Designing a minibinder against a Chloroflexota virulence factor domain

A phenylalanine on one strand of the target offered an aromatic ring to the binder, with a methionine and leucines nearby and polar strand and helix residues around them. The target was a virulence factor domain-containing protein from Chloroflexota, possibly one domain of it, and the binder was a helical protein of 70 residues. All structures and effects described here came from computation, and none from experiment.

Target sequence: MTINIRIMYWKEIPLQVEGVEGSNRNSFTLDSRFQEAADAIAMFDGSYGSDAYLDGFQWKEHGTFEGDLDTVVNLKLKEINERMPENFVSILRDLIKKNKRNPSPGSIDYLWNENG

Starting binder sequence: SKISLDARRLIIAGYQALAESGEPGAGEKVVRDYSPQVERLPPEEQALFFRLMQMPVKELRKEVIRLLRQ

Co-folded model of the target and the binder:
Amino acid sequence: MTINIRIMYWKEIPLQVEGVEGSNRNSFTLDSRFQEAADAIAMFDGSYGSDAYLDGFQWKEHGTFEGDLDTVVNLKLKEINERMPENFVSILRDLIKKNKRNPSPGSIDYLWNENG
Amino acid sequence: SKISLDARRLIIAGYQALAESGEPGAGEKVVRDYSPQVERLPPEEQALFFRLMQMPVKELRKEVIRLLRQ
Repeated sequence: MTINIRIMYWKEIPLQVEGVEGSNRNSFTLDSRFQEAADAIAMFDGSYGSDAYLDGFQWKEHGTFEGDLDTVVNLKLKEINERMPENFVSILRDLIKKNKRNPSPGSIDYLWNENG
Repeated sequence: SKISLDARRLIIAGYQALAESGEPGAGEKVVRDYSPQVERLPPEEQALFFRLMQMPVKELRKEVIRLLRQ
């Protein structure tokens, strides 16, 4: 069965994975370190606790996959949870300091989606 | 006084789902959809989640910002 996957980001940081199969949806948050990272970056860029922080949440279509809805979603969660470098917050801070930040969904996906 | 990280991320996820929907009764659907994750929270945080998901989206947004600043 074809499963559509979309990812909820806060700016460039993935937070949640949702799979859609017709009218069926399965949505789960990633590991807590991703929300912690979003909060840390928001404190660093001055947006935490503001409208700007909440305006940073966006869905992005990721792709389509064949399989069972629950299996496909859980594999994507596991992939992102395991492959995102432990130091990605430091990488982001460095980009921000160099004025090289791209705050759009997907801009740091190369860190976990290396073959894509 | 402060809510746990787990409660905060579920409240934010619920807010985003309500904001995306815009439909009357979206709060009940969000509570149902996130129930497996919400049930793992302490009782007081479960009650908070349930109350917040019943609020109008505009007012919930203000409340979420207030909670973040605590």

Each variant carried several binder replacements and was compared with the current lead, which at first was the starting design.

The first variant combined I12L and I65A. I12, in helix 1, rested on target F57, and I65, in helix 4, lay against target S50, D51 and L54. The predicted effect was strongly negative. No reliable binding arrangement emerged, perhaps because one hydrophobic contact changed shape while another lost most of its side chain.

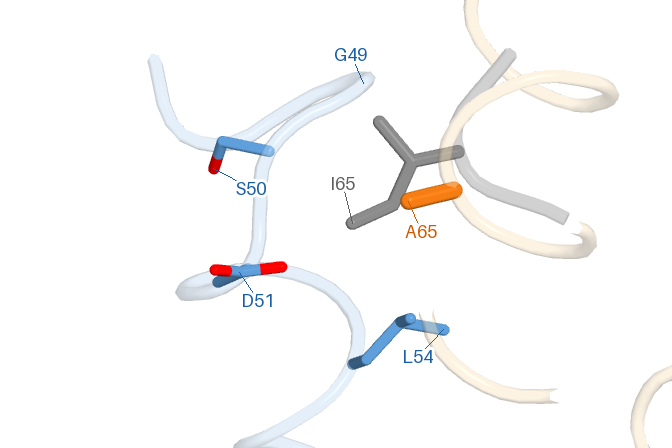
I65A beside target G49, S50, D51 and L54, with the old side chain gray, the new one orange and the target's residues blue. The close-ups each come from a single predicted structure, whose polar contacts are dashed; some don't hold up in repeat predictions, and the text doesn't count them.

Next came R8K, R9I, P36Q and L68F. R8 bonded to target D39 and Y48, R9 reached target L30, S32 and Q35, P36 in helix 2 had no steady partner, and L68 covered target Y48, G49 and Y53. This variant came out ahead in the prediction and became the current lead. The binder shifted: I9 met target L15 and Q16, Q36 hydrogen-bonded to target N24 and the R25 backbone, and K8 kept the D39 salt bridge while bonding to Y53. F68 made only faint contact. A nonpolar side chain near L15 and an amide on the polar strand plausibly helped, though neither was tested alone.

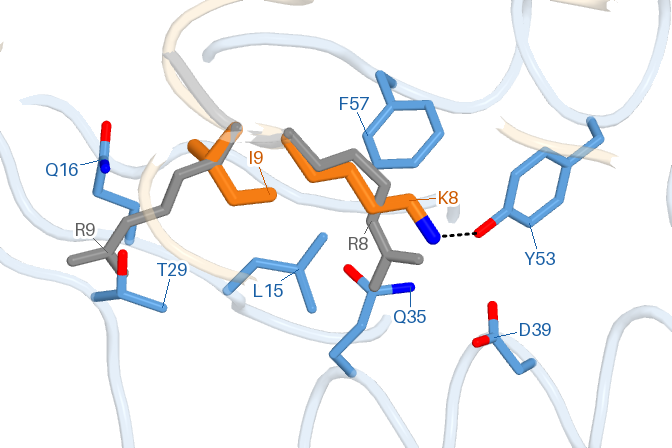
R9I and R8K near target L15, Q16, D39 and Y53, with the old binder laid onto the new pose.

Y34R and Q37R altered helix 2, where Y34 leaned on target R25 and Q37 lay against target N26 and bonded to S27. The pair was predicted to be very damaging. R34 found no steady partner and R37 only grazed the strand. Added positive charge near target R25 may have been repelled.

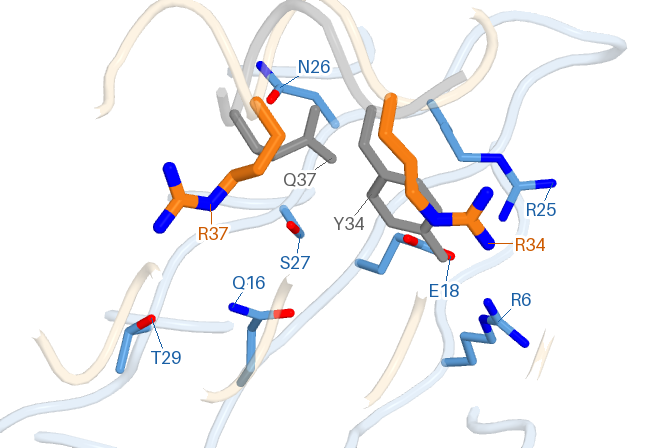
Q37R and Y34R near target R25, N26 and S27.

D6W, R40K and R61V replaced charged residues. D6 bonded to target T29; R40 bonded to target N26 and the S27 backbone and lay on F28; R61 formed salt bridges with target D51 and D55 and touched L54. The set was expected to hurt badly. The model could not place the binder with confidence, possibly because polar anchors on separate helices were disturbed together.

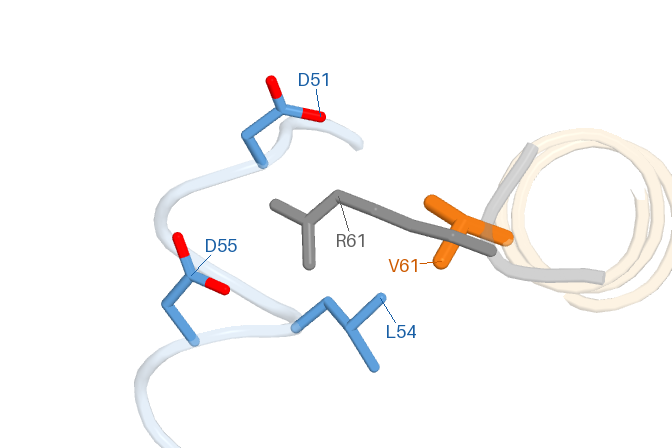
R61V beside target D51, L54 and D55, with the variant laid onto the earlier design's pose.

Another variant joined D6T, D33Y, Q37N and R61K. D6, Q37 and R61 had the partners just described, while D33 brushed target R25. It fell far behind in the prediction. Y33 gained a hydrogen bond to target E18, N37 still bonded to S27 and K61 kept its salt bridges, but the T29 bond and the contact of position 61 with L54 went. These modest changes did not clearly explain so large a drop.

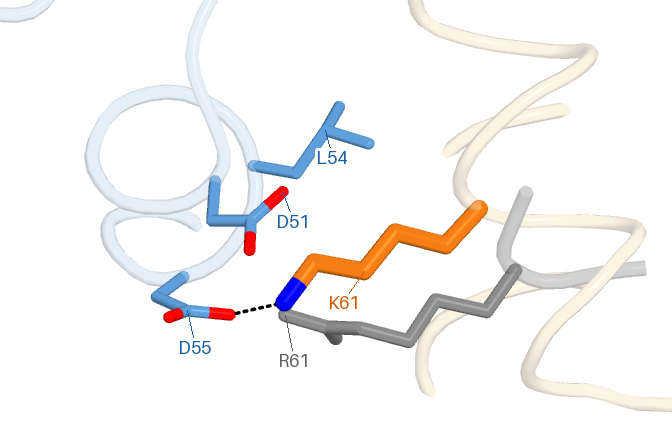
R61K beside target D51, L54 and D55.

R40I and Q70Y changed the arginine spanning target N26 to F28 and a terminal residue with no steady contact. They were predicted to destabilize the complex severely. Neither new residue engaged the target, and binder Q36 lost its hold on target R25 and N26. Since position 70 was idle in both designs, the lost reach and hydrogen bonds of R40 were the likelier cause.

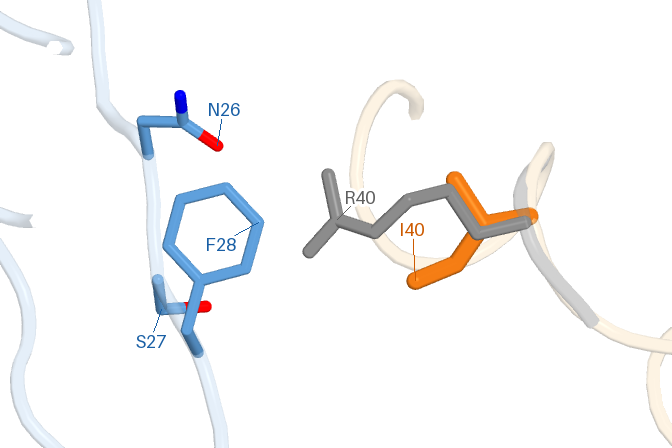
R40I beside target N26, S27 and F28.

I12F and Y34N changed the residues resting on target F57 and R25, respectively. Here the predicted effect was sharply negative, and no dependable model of the complex resulted. A ring at position 12 may have crowded F57, although the shortening at position 34 could also have mattered.

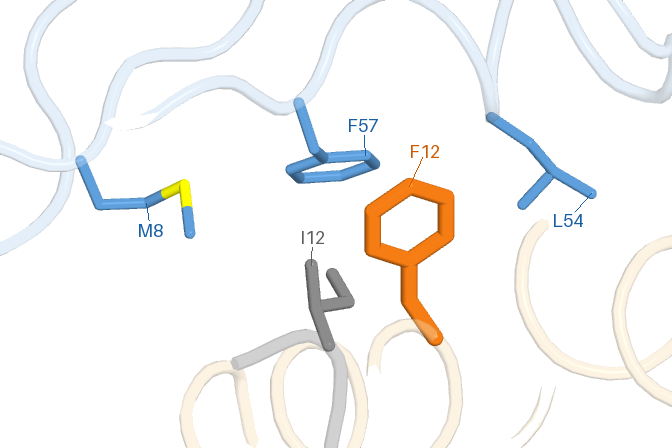
I12F among target M8, L54 and F57.

I12L returned with Q36W, altering the contact with target F57 and the glutamine that engaged target N24, R25 and N26. The prediction put this variant far behind, again with its placement uncertain. Every change to I12 had ended this way, suggesting a need for isoleucine's branched shape, though each came with another replacement.

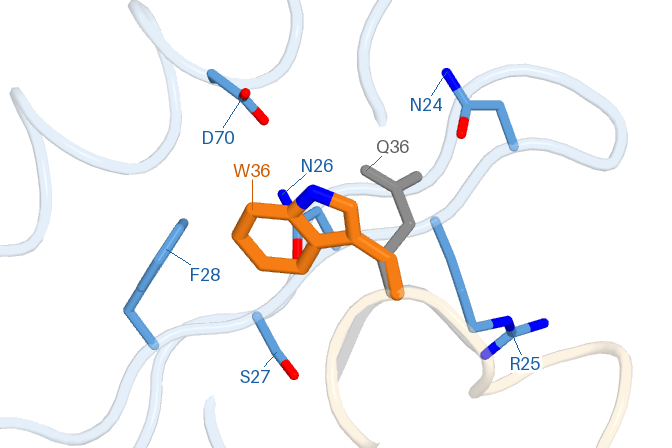
Q36W near target N24, R25 and N26, with the variant laid onto the earlier design's pose.

L5A, I9W, R40E and F68L came together. L5 covered target T29, S32 and Q35, I9 met target L15 and Q16, R40 held the polar strand, and F68 skimmed target Y48 and Y53. The combination was predicted to be tolerated, with no clear gain, and was not kept. A5 and E40 lost contact, but the binder shifted: W9 reached target L15, Q35 and F57, L68 settled on Y48, G49 and Y53, and binder E20 paired with target R6. These gains probably offset the losses.

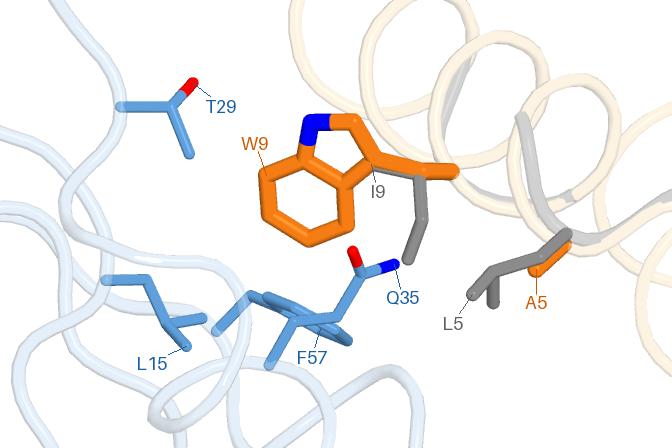
I9W and L5A near target L15, T29, Q35 and F57, with the old binder laid onto the new pose.

D6E, I9F, Q36P and Q37E changed the residues touching, in turn, target T29, L15 and Q16, N24 to N26, and N26 and S27. The prediction was essentially unchanged, and the current lead stayed. F9 spread over target L15, T29, Q35 and F57, and E37 formed a salt bridge with target R25, while E6 and P36 gave up hydrogen bonds. An aromatic ring at position 9 again seemed to compensate for losses elsewhere.

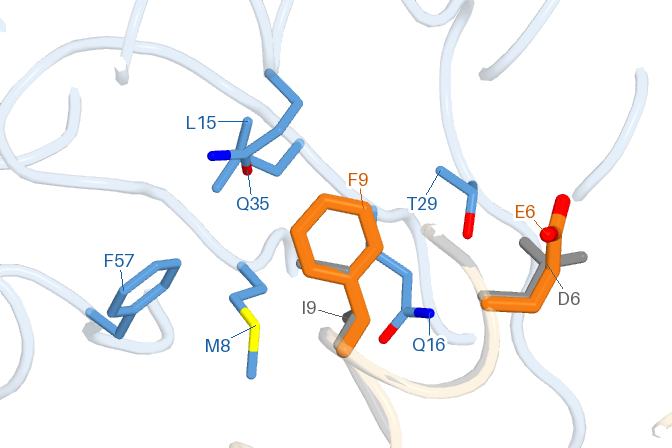
I9F and D6E near target L15, Q16, T29, Q35 and F57.

In L5Y, D33T, R40Q and Q70S, the well-connected old residues were L5, on target T29, S32 and Q35, and R40, on target N26 to F28; D33 and Q70 touched little or nothing. The set was expected to hurt. T33 leaned on target R25, but Y5 retained only Q35 and Q40 scarcely reached N26. Thinner contact at positions 5 and 40 was a likely reason.

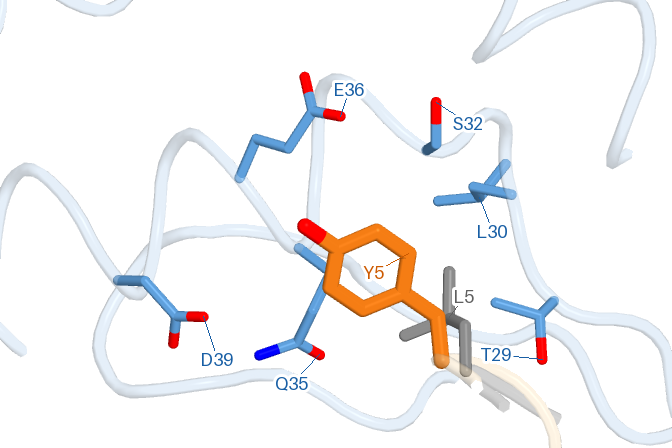
L5Y near target T29, S32 and Q35.

K8R, I9Y and I65V followed. K8 bonded to target D39 and Y53, I9 met target L15 and Q16, and I65 touched target D51 and L54. The variant was predicted to be advantageous and became the current lead. Y9 lay across target M8, L15, Q16, T29 and Q35 and hydrogen-bonded to Q35. V65 kept L54, whereas R8 lost the salt bridge. Tyrosine, whose ring and hydroxyl suit a partly nonpolar, partly polar surface, was the most plausible source of the gain.

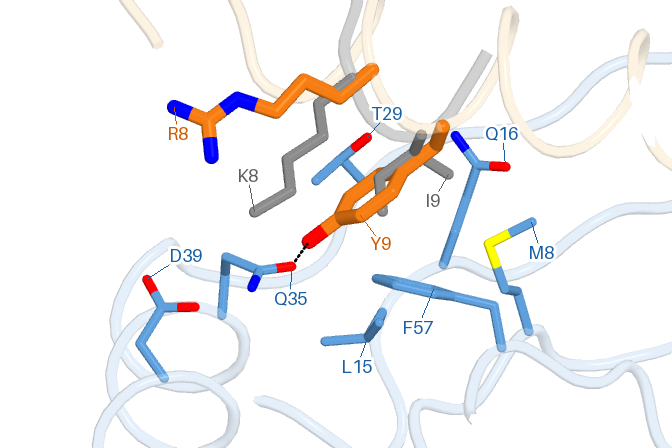
I9Y and K8R near target M8, L15, Q16, T29, Q35 and D39.

L5V, A13L, Q36E and R40E affected the leucine over target T29, S32 and Q35, an alanine close to target M8 and W59, and the residues bonded along target N24 to S27. This variant came out far behind in the prediction. L13 gained contact with W59, but V5 barely reached T29 and both glutamates disengaged. Unlike the earlier R40E variant, it had no shift in pose that might have made up for the loss.

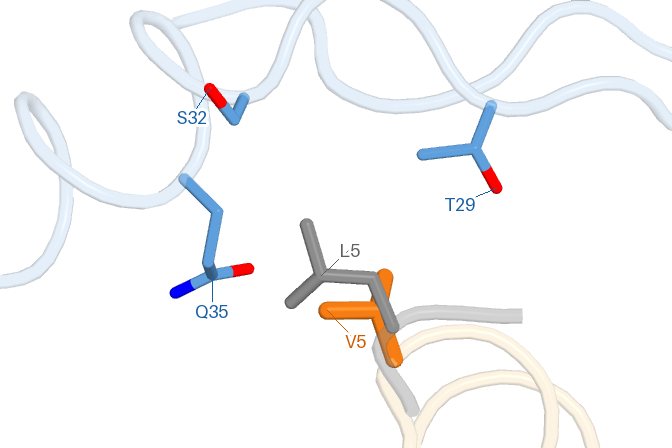
L5V near target T29, S32 and Q35.

K2S, L5A, Q36S and R40Q shortened the unengaged K2, the leucine over target T29, S32 and Q35, and the same strand-binding pair. A large destabilization of the complex was predicted. S36 kept a bond to the target R25 backbone, but A5 and Q40 made only glancing contact. The shorter side chains apparently could not span the gap.

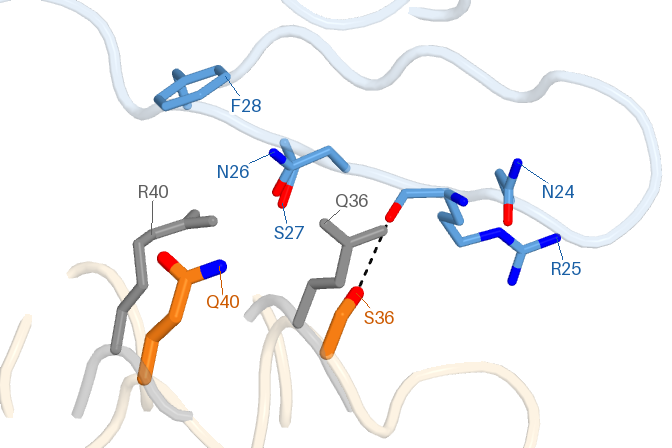
Q36S and R40Q along target N24 to F28.

Y9F, A13S and Q36I changed the tyrosine bonded to target Q35, the alanine near target M8 and W59, and the glutamine bonded to target N24 and R25. The predicted effect was negative. F9 covered the same residues without the hydrogen bond, S13 remained peripheral, and I36 only brushed the strand. Lost hydrogen bonding at position 9, position 36 or both probably accounted for it.

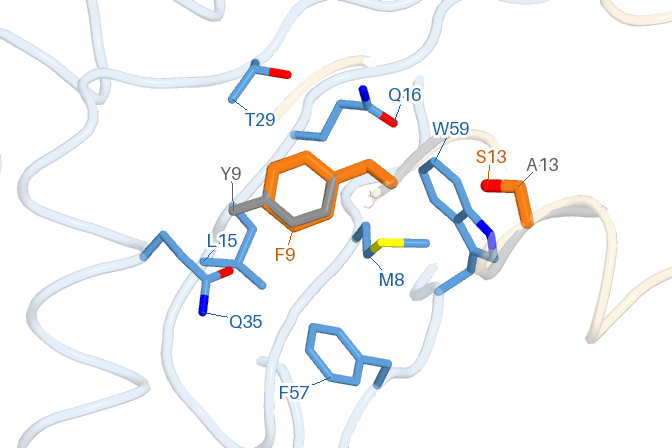
Y9F and A13S near target M8, L15, Q35 and W59.

L5S and V64F replaced the leucine over target T29, S32 and Q35 and a valine on target L54. The pair was predicted to be damaging. S5 hardly met the target, and F64 found no partner beyond L54, so extra bulk there seemingly did not repay the loss at position 5.

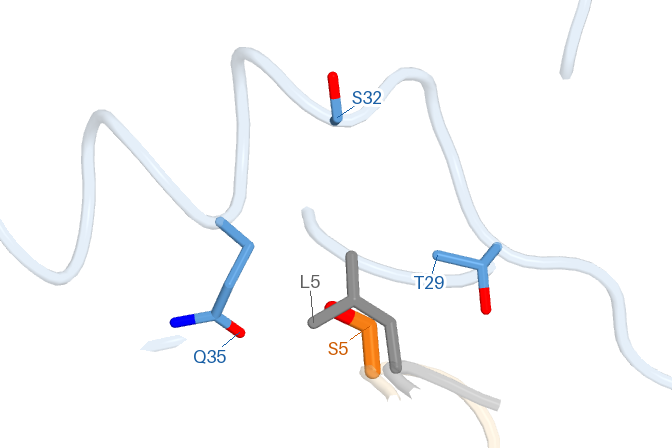
L5S near target T29, S32 and Q35.

D6L and R69H changed the aspartate bonded to target T29 and an arginine that then only skirted target Y48 and G49. The predicted effect was neutral, and neither was kept. L6 lost the bond, while H69 lay against target Y48, G49 and Y53 and bonded to the G49 backbone, apparently an even trade.

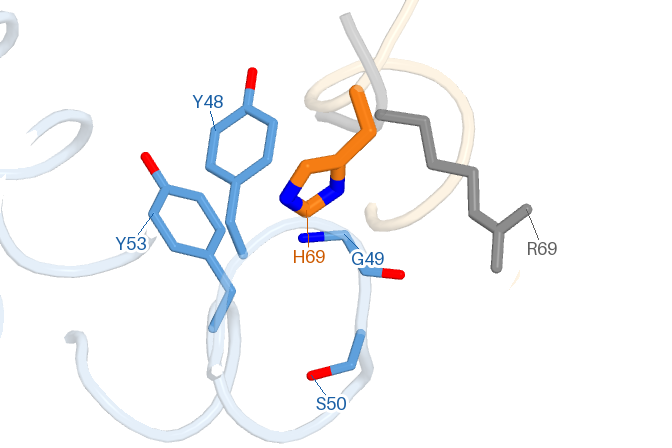
R69H beside target Y48, G49, S50 and Y53.

Q37A and F68L replaced the glutamine on target N26 and S27 and the ring on target Y53 and F57. They were predicted to stabilize the complex and were carried into the current lead. L68 touched target L54 as well as Y53 and F57. A37 made little contact, but binder D33 gained a backbone-to-backbone hydrogen bond with target R25, and Y9 reached F57. Smaller side chains may have let the helices seat more closely, though the replacements were not tested separately.

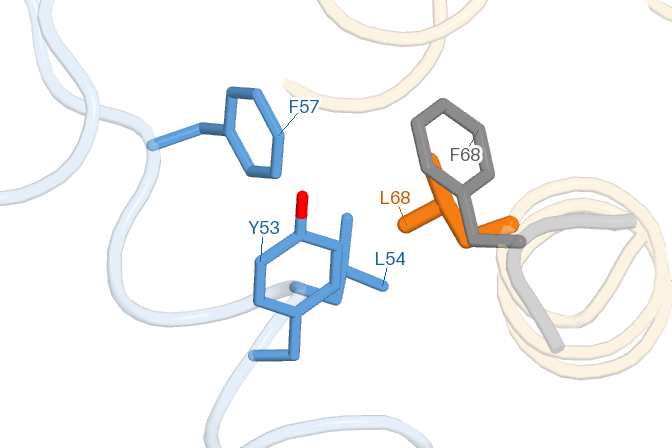
F68L among target Y53, L54 and F57.

R8L and D33W changed an arginine lightly touching target Q35 and Y53 and the aspartate against target S23 and R25. They were expected to hurt greatly, and the model gave no trustworthy placement. Tryptophan may have crowded the close backbone approach at position 33, but the cause remained unresolved.

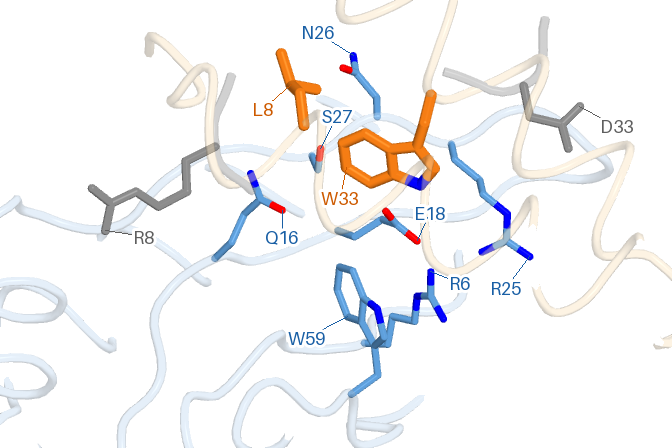
D33W and R8L, with target R6, E18, R25, N26 and S27 drawn and the variant laid onto the earlier design's pose.

The best design overall was the one produced by Q37A and F68L. It came out far ahead of the start in the prediction, with a confidently modelled interface, and its net replacements were R9Y, P36Q, Q37A and I65V.

Final binder sequence: SKISLDARYLIIAGYQALAESGEPGAGEKVVRDYSQAVERLPPEEQALFFRLMQMPVKELRKEVVRLLRQ

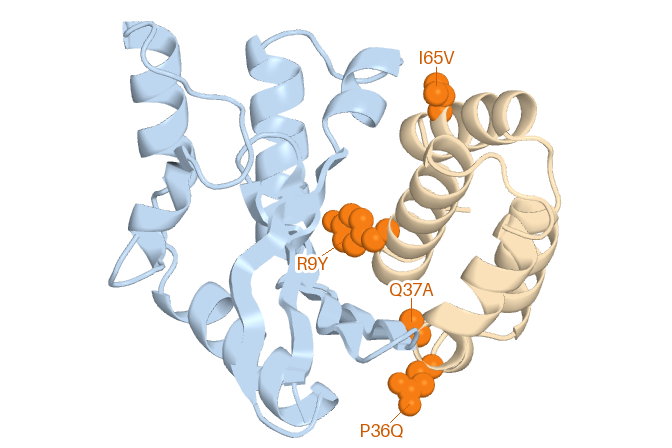
The whole final complex, with the target pale blue, the binder pale orange and the side chains that differ from the start as orange spheres.

On helix 1, the predictions favored tyrosine at position 9, covering target M8, L15 and F57 and bonding to Q35, isoleucine at 12 against F57, and leucine at 5 over T29, S32 and Q35. On helix 2, they favored glutamine at 36 and arginine at 40 to hydrogen-bond along the target's N24 to S27 stretch, with Y34 beside target E18 and R25 and a small residue at 37. On helix 4, they favored R61 opposite target D51 and D55, and the aliphatic V64, V65 and L68 around target L54.

The predictions argued against reshaping I12, adding arginines near target R25, placing large rings at 33 or 36, and giving up the contacts of L5 or R40 without compensation elsewhere. Because replacements always came in groups, these preferences were inferences from combinations.